# Reshaping a minibinder against an SCP domain

The target is an SCP domain-containing protein from Myxococcota.

Target sequence: MKTMRWWFVAVLLGTAACGDADAGMDGCSDPELEVCQVFALVNEERAAAGLPAYTWNRELGISAQLHADDMVDQSYFSHTSLDGRTFDQRMRDAGYDGGPRGENIALGQRSAEQVMGDWMDSDGHRRNILSSNSNEIGVGFLDNRWVQNFGFADRSGE

Starting binder: MTKEERQALGRELLAKIVAIVEENFDALYTGKEVTRTVTVGDEELRVRLTRRALEKDILDESNGVRVTDLAGNPVSIAALLSDDDQ

Predicted starting complex, target first:
């Protein structure tokens, strides 16, 4: 297949149809980004368990990324931000309009495969990844901090 | 000690715990425990870490992080960071 034909279709759809929606977070399809690798692996685990795929949510991605950034910038590792906010407040501050459901964090893992393995080996983290009560996810990564934010929203009328 | 001074000590301790985790990731990942002495303000504290610190909130002392002074008295990171007037 010629690269020109694929390139034109992708570029035209991206530029013509998705001004504000083309944040790169709506489908997280870049295999070189660690957050997209985690998103793909989460949905592989869900498929293996017979569960519907999580949908990437832009605001959950922003919330997760800002928390990863803050943990690196301020040298800490916690579900509670140094300013006292919990994950549900961070999601709301990022503009998430669904129901917060959970958060997974990790420190030091060097690849999406490594962090997913650790989370799946932990009952509480695995419960968030395989939840029937969530349908949306965002992922953040900086340096050696990994964050997943989980939510639920009924988007069927959108 | 003011709330601001106490919270600054809590943040200093957190940063040092994170540094120990980063420097000792491979040992922790394979299930080895790591114990280090750090200076926080004017105090020497002993930090004991297990693999659980790689994926669990380190403010919860049951999650693979234990901090004591040199006499063995527990030190709570969450209490240092609290907004309570103490």
């Amino acid at each position: 297949m010629k690269t020109m034909r694929w390139w034109f279709v992708a570029v035209l759809l991206g530029t013509a149809a998705c001004g504000d929606a083309d944040a790169g977070m709506d489908g997280c399809s870049d295999p070189e980004l660690e957050v997209c690798q985690v998103f793909a692996l989460v949905n592989e685990e869900r498929a293996a368990a017979g569960l519907p795929a999580y949908t990437w949510n832009r605001e959950l991605g922003i919330s997760a990324q800002l928390h990863a950034d803050d943990m690196v910038d301020q040298s800490y590792f916690s579900h509670t931000s140094l300013d006292g906010r919990t994950f549900d407040q961070r999601m709301r501050d990022a503009g998430y309009d669904g129901g917060p459901r959970g958060e997974n964090i990790a420190l030091g893992q060097r690849s999406a495969e490594q962090v997913m393995g650790d989370w799946m080996d932990s009952d509480g983290h695995r419960r968030n990844i395989l939840s029937s009560n969530s349908n949306e996810i965002g992922v953040g990564f900086l340096d050696n901090r990994w964050v997943q934010n989980f939510g639920f929203a009924d988007r069927s009328g959108e | 000690m003011t709330k601001e001074e106490r919270q600054a000590l809590g943040r200093e301790l957190l940063a040092k715990i994170v540094a120990i985790v980063e420097e000792n990731f491979d040992a922790l990942y394979t299930g080895k425990e790591v114990t280090r002495t750090v200076t926080v303000g004017d105090e020497e504290l002993r930090v004991r870490l297990t693999r659980r610190a790689l994926e669990k909130d380190i403010l919860d002392e049951s999650n693979g992080v234990r901090v004591t002074d040199l006499a063995g008295n527990p030190v709570s990171i969450a209490a240092l960071l609290s907004d309570d007037d103490q």

Every structure and every effect on binding here is a computer prediction about the interface, not a measurement.

## The binder's first helix and loop

The first mutant has arginine in place of Tyr29 and tyrosine in place of Glu55. On the binder's first helix, Tyr29 touches target Gln114 and hydrogen-bonds to Asp118; in its loop, Glu55 hydrogen-bonds to target His125. All told, this mutant is predicted to bind far more strongly, and becomes the current lead. Arg29 forms a salt bridge with target Asp118, while Tyr55 keeps a backbone bond to His125. Adding positive charge and removing negative charge near Asp118 may both help.

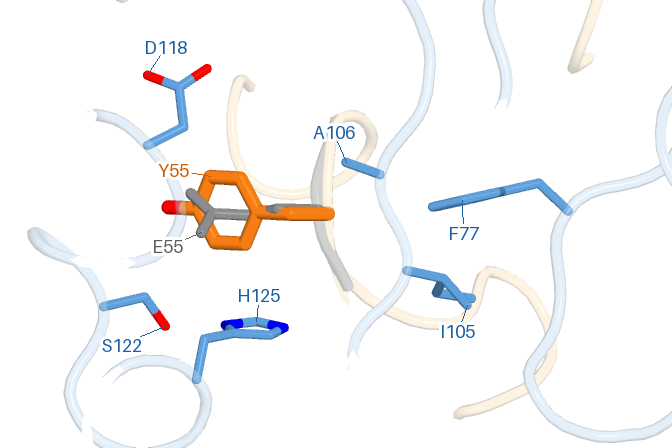
Tyrosine (orange) in place of Glu55 (gray), with target residues including Asp118, Ser122 and His125 in blue. The close-ups each come from a single predicted structure, whose polar contacts are dashed; the description keeps to bonds found in a majority of the models.

Next come serine in place of Asp26, which pairs with target Arg110, and tyrosine in place of Leu59, which rests against target Ser78. Together they yield a much looser predicted binder. Tyr59 still meets Ser78, but Ser26 has no stable partner, and binder Lys56 leaves target His125. The lost salt bridge is a plausible cause.

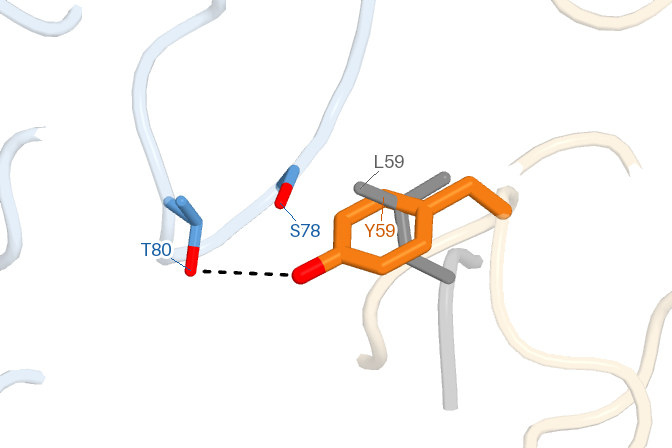
Tyrosine in place of Leu59, near target Ser78 and Thr80.

Methionine in place of Val18, a helix contact for target Tyr76, comes with asparagine in place of Ala53, which grazes target Phe77 and Leu107 from the loop. Binding is expected to be strongly disfavoured. No reliable bound arrangement emerges; either larger side chain might crowd this hydrophobic patch.

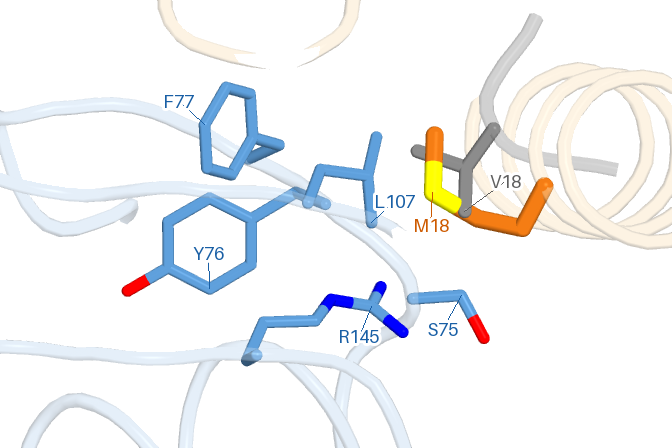
Methionine in place of Val18, near target Tyr76, Phe77 and Leu107.

Tryptophan in place of Phe25 enlarges a helix residue lying against target Gly108, Gln109 and Arg110. This mutant is predicted to bind far more weakly. Its placement is uncertain, perhaps because the double ring cannot fit so near the target's backbone.

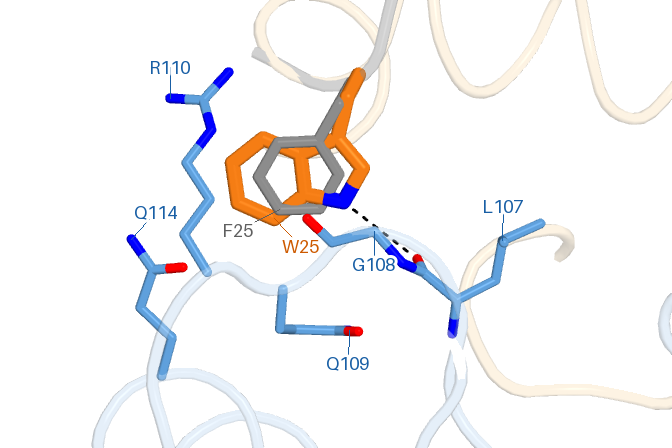
Tryptophan in place of Phe25, near target Gly108, Gln109 and Arg110.

Proline in place of Leu54, whose backbone bonds to that of target Leu107, comes with asparagine in place of Leu81, which brushes target Leu82 from the second helix. The pair yields a much looser modelled binder, with no dependable pose. Proline lacks an amide hydrogen and restricts the backbone, so it may disrupt the pairing with Leu107.

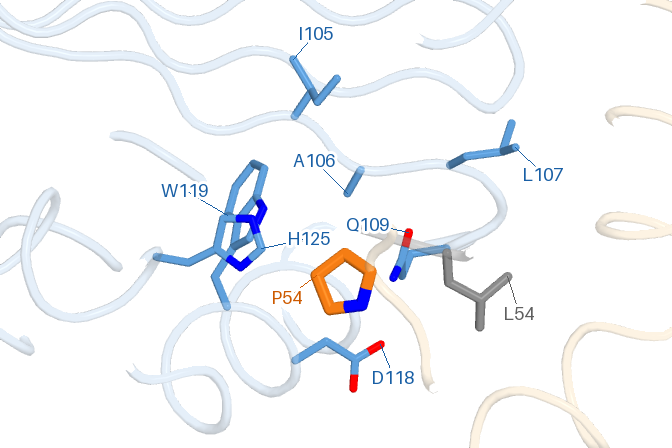
Proline in place of Leu54, near target Ala106, Leu107 and Gln109.

Isoleucine in place of Leu54 and threonine in place of Leu59 revisit the loop's contacts with target Leu107 and Ser78. Binding is expected to be favoured, and both substitutions join the current lead. Ile54 keeps the Leu107 bond and adds a backbone bond to target Gln109, Thr59 only skims Ser78, and binder Tyr55 gains contact with target Ala106. Either beta-branched residue may help settle the loop.

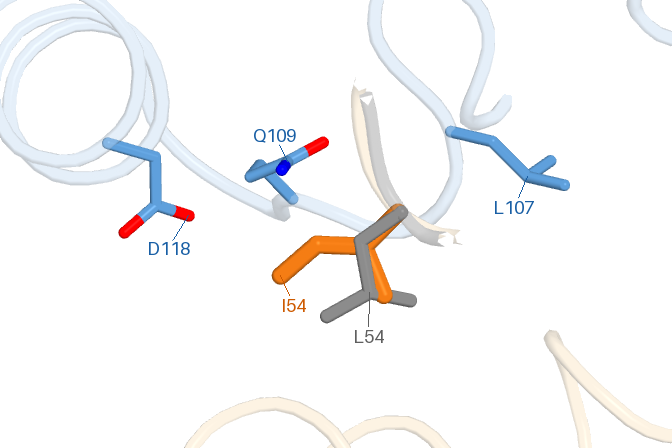
Isoleucine in place of Leu54, near target Leu107, Gln109 and Asp118.

## Around target Phe77 and Asp118

Glutamate in place of Asp57 lengthens a loop residue that hydrogen-bonds to target Ser78 and the backbone of His79. Overall, the mutant is predicted to bind far more weakly. Glu57 holds Ser78 but loses the His79 bond, and binder Ile54 loses its bond to target Gln109. With charge unchanged, reach appears to be what matters.

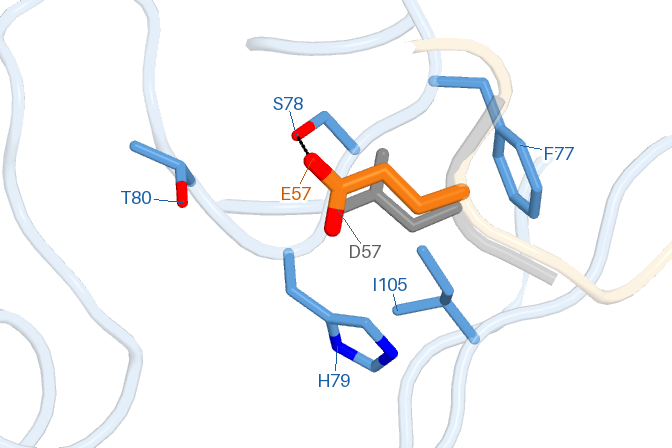
Glutamate in place of Asp57, near target Ser78 and His79.

Arginine in place of Ile58 alters a residue that both lies against target Phe77 and pairs with its backbone. The substitution yields a much looser predicted binder, which cannot be placed reliably. A long, charged side chain probably suits this hydrophobic spot poorly.

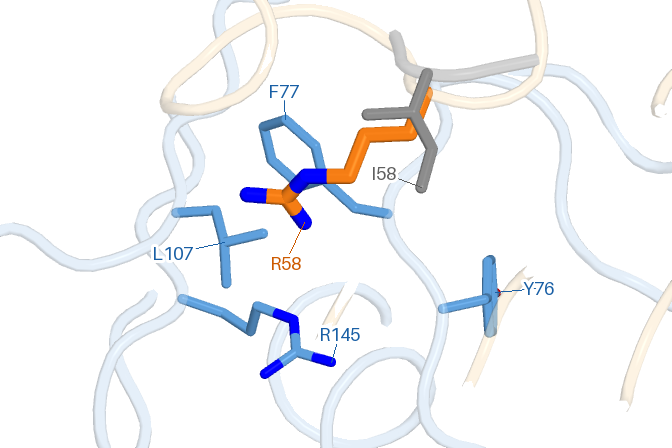
Arginine in place of Ile58, overlaid on the earlier pose near target Tyr76, Phe77 and Arg145.

Lysine in place of Arg29 retains the charge of a residue that lies along target Gln114 and Asp118 and forms a salt bridge with the latter. Binding is expected to be strongly disfavoured. Lys29 keeps the bridge but loses the packing, suggesting that arginine's broad, flat tip supplies more than charge.

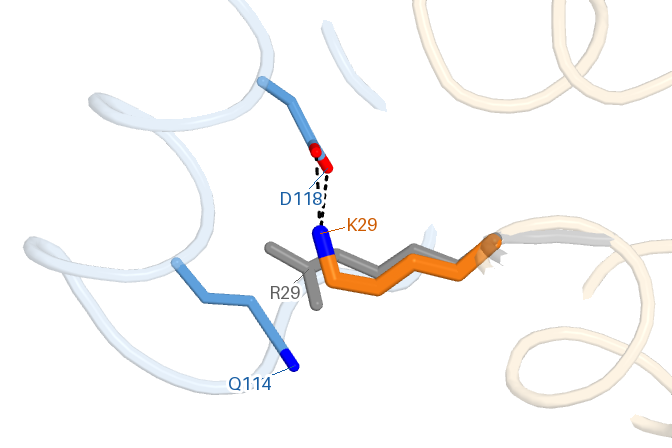
Lysine in place of Arg29, near target Gln114 and Asp118.

Phenylalanine in place of Lys56 changes a loop contact with target His125. All told, predicted binding is far weaker. No trustworthy pose emerges; the rigid ring may be too bulky here.

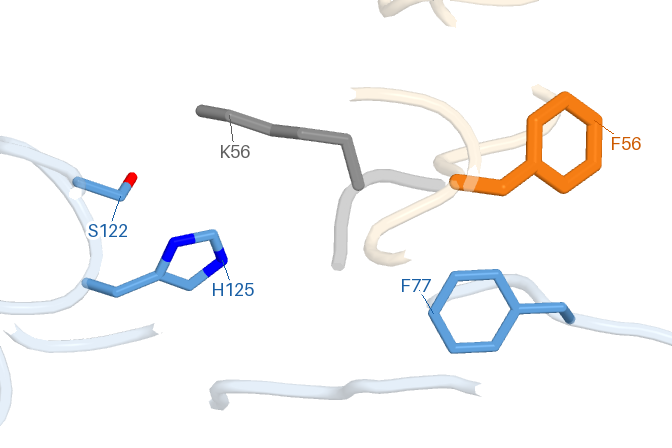
Phenylalanine in place of Lys56, overlaid on the earlier pose near target Phe77, Ser122 and His125.

Serine in place of Ala15 adds a hydroxyl where the first helix grazes target Ser75. It yields a looser modelled binder. Ser15 gains a backbone bond to Ser75, so the contacts do not explain the decline.

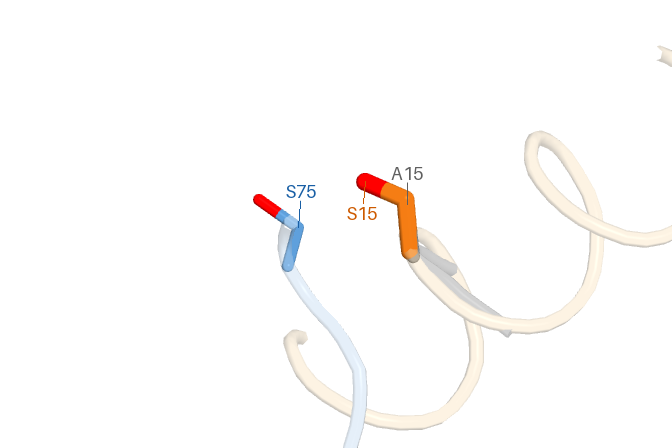
Serine in place of Ala15, near target Ser75.

Asparagine in place of Lys56 shortens and neutralizes the side chain resting on target His125. Binding is expected to be strongly favoured, and this mutant becomes the current lead. Asn56 only brushes target Phe77 and His125, so added contact cannot account for the gain. A compact polar residue may better support the loop's shape.

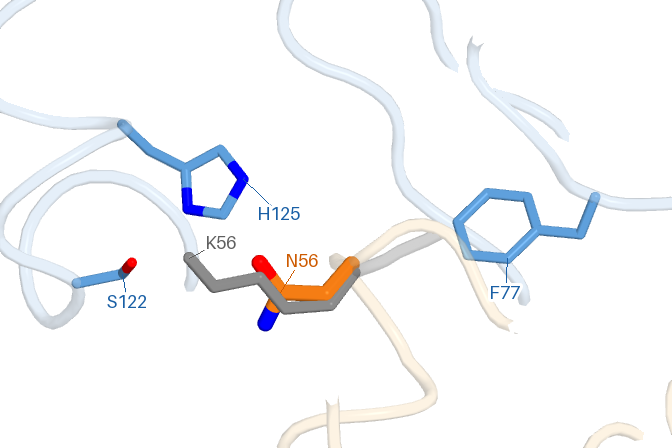
Asparagine in place of Lys56, near target Phe77, Ser122 and His125.

## Around target Leu107 and His125

The next mutant has methionine in place of Val18, which touches target Tyr76 and Leu107, and tyrosine in place of Phe25, which covers target Gly108 through Arg110 and Gln114. On balance, it is predicted to bind more weakly. Met18 also reaches target Ser75 and Phe77, and Tyr25 trades Arg110 for a hydrogen bond to target Asp118. However, binder Arg29 loses its packing and binder Asp57 its bond to target His79. The new contacts seem to displace more useful ones.

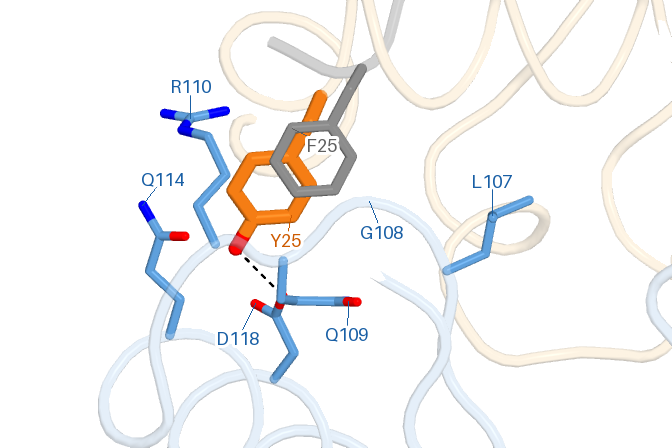
Tyrosine in place of Phe25, near target Gln109, Gln114 and Asp118.

Valine in place of Leu14, a helix contact for target Tyr76, comes with arginine in place of Tyr55, which touches target Ala106, Asp118, Ser122 and His125. They yield a binder predicted to be about equivalent to the current lead, which stays. Val14 still meets Tyr76. Arg55 loses Ala106 but holds Ser122 and His125 and bonds to the backbone of Asp118, possibly an even trade.

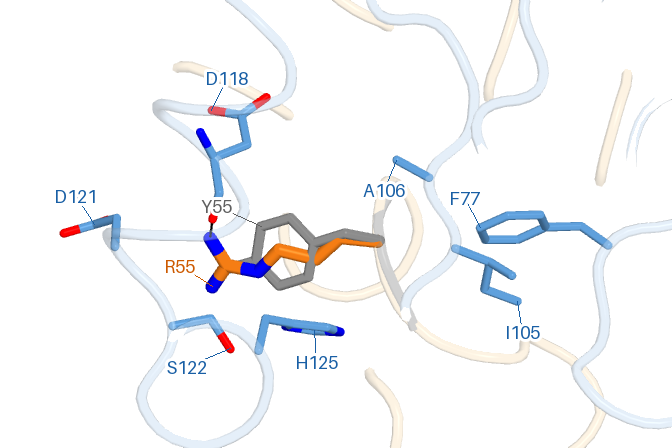
Arginine in place of Tyr55, near target Asp118, Ser122 and His125.

Serine in place of Glu22 removes a helix charge that pairs with target Arg145, hydrogen-bonds to Asn144 and sits close to Asp143. Binding is expected to be essentially unaffected, and the substitution is not kept. Ser22 retains only the Asn144 bond. Relief from repulsion by Asp143 may offset the lost salt bridge.

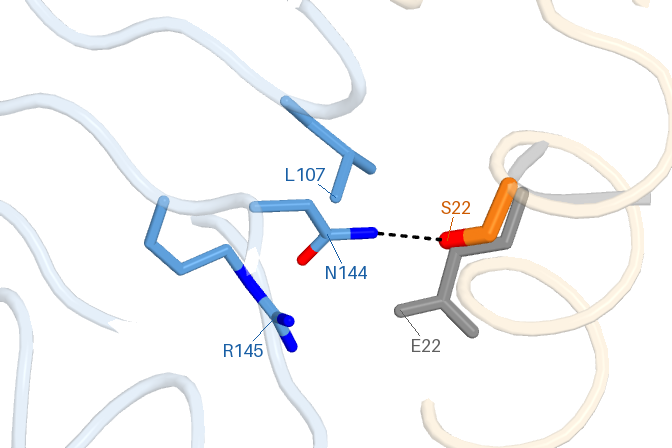
Serine in place of Glu22, near target Asn144 and Arg145.

Histidine in place of Tyr55 shrinks the ring lying among target Ala106, Asp118, Ser122 and His125. Overall, predicted binding is about the same, and the current lead stands. His55 gives up only Ser122, suggesting that a smaller ring can do much the same job.

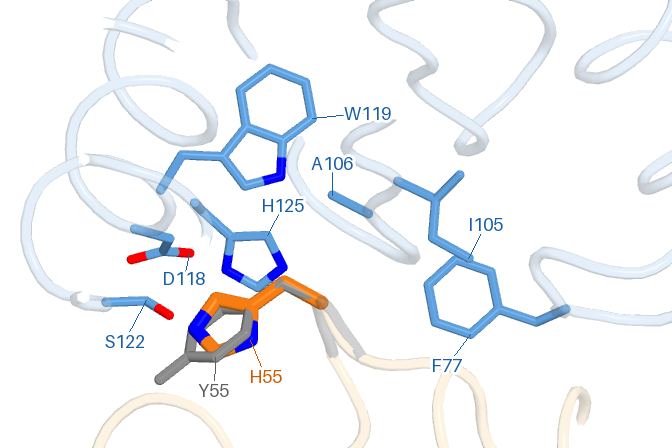
Histidine in place of Tyr55, near target Ala106, Asp118 and His125.

Methionine in place of Phe25 puts a flexible chain where the ring spans target Gly108 through Arg110 and Gln114. It yields a much looser predicted binder. Met25 reaches only Gly108 and Gln109, and binder Asp57 no longer rests against target His79. This surface seems to need a flat ring of the appropriate size.

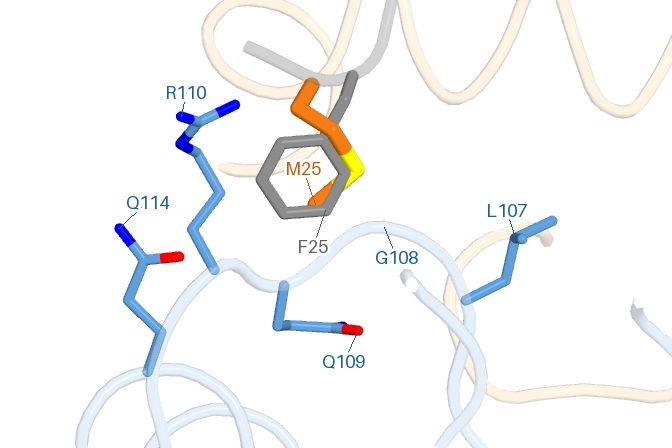
Methionine in place of Phe25, near target Gly108, Gln109, Arg110 and Gln114.

## The whole interface

The best design carries Arg29, Ile54, Tyr55, Asn56 and Thr59. Its interface is confidently modelled, and its predicted binding is far stronger than the starting binder's.

Final binder: MTKEERQALGRELLAKIVAIVEENFDALRTGKEVTRTVTVGDEELRVRLTRRAIYNDITDESNGVRVTDLAGNPVSIAALLSDDDQ

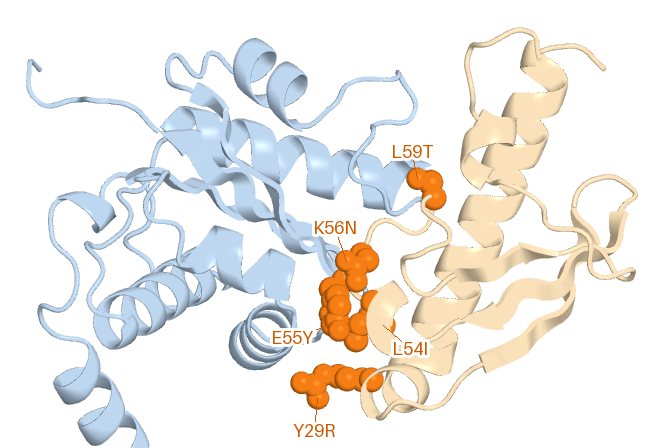
The final complex, with the target pale blue, the binder pale orange and the substituted side chains as orange spheres.

On the binder's first helix, the predictions favor phenylalanine at 25 against target Gly108 through Arg110, and arginine at 29 for both packing and charge pairing with target Asp118. Alanine is preferred to serine at 15. Valine at 18 and an aspartate at 26 facing target Arg110 also look worth keeping, though both are tested only in double mutants.

In the binder's loop, the predictions favor backbone pairing from 54 to target Leu107, a compact asparagine at 56, a short aspartate at 57 for target Ser78 and His79, and hydrophobic isoleucine at 58 against target Phe77. Isoleucine at 54 and threonine at 59 are favored as a pair. Binder positions 14, 22 and 55 appear more tolerant.

The predictions argue against tryptophan or methionine at 25, a bulky ring at 56, arginine at 58 and probably proline at 54. Even lysine at 29 and glutamate at 57 are best avoided, since this target appears to need a matching shape as well as a matching charge.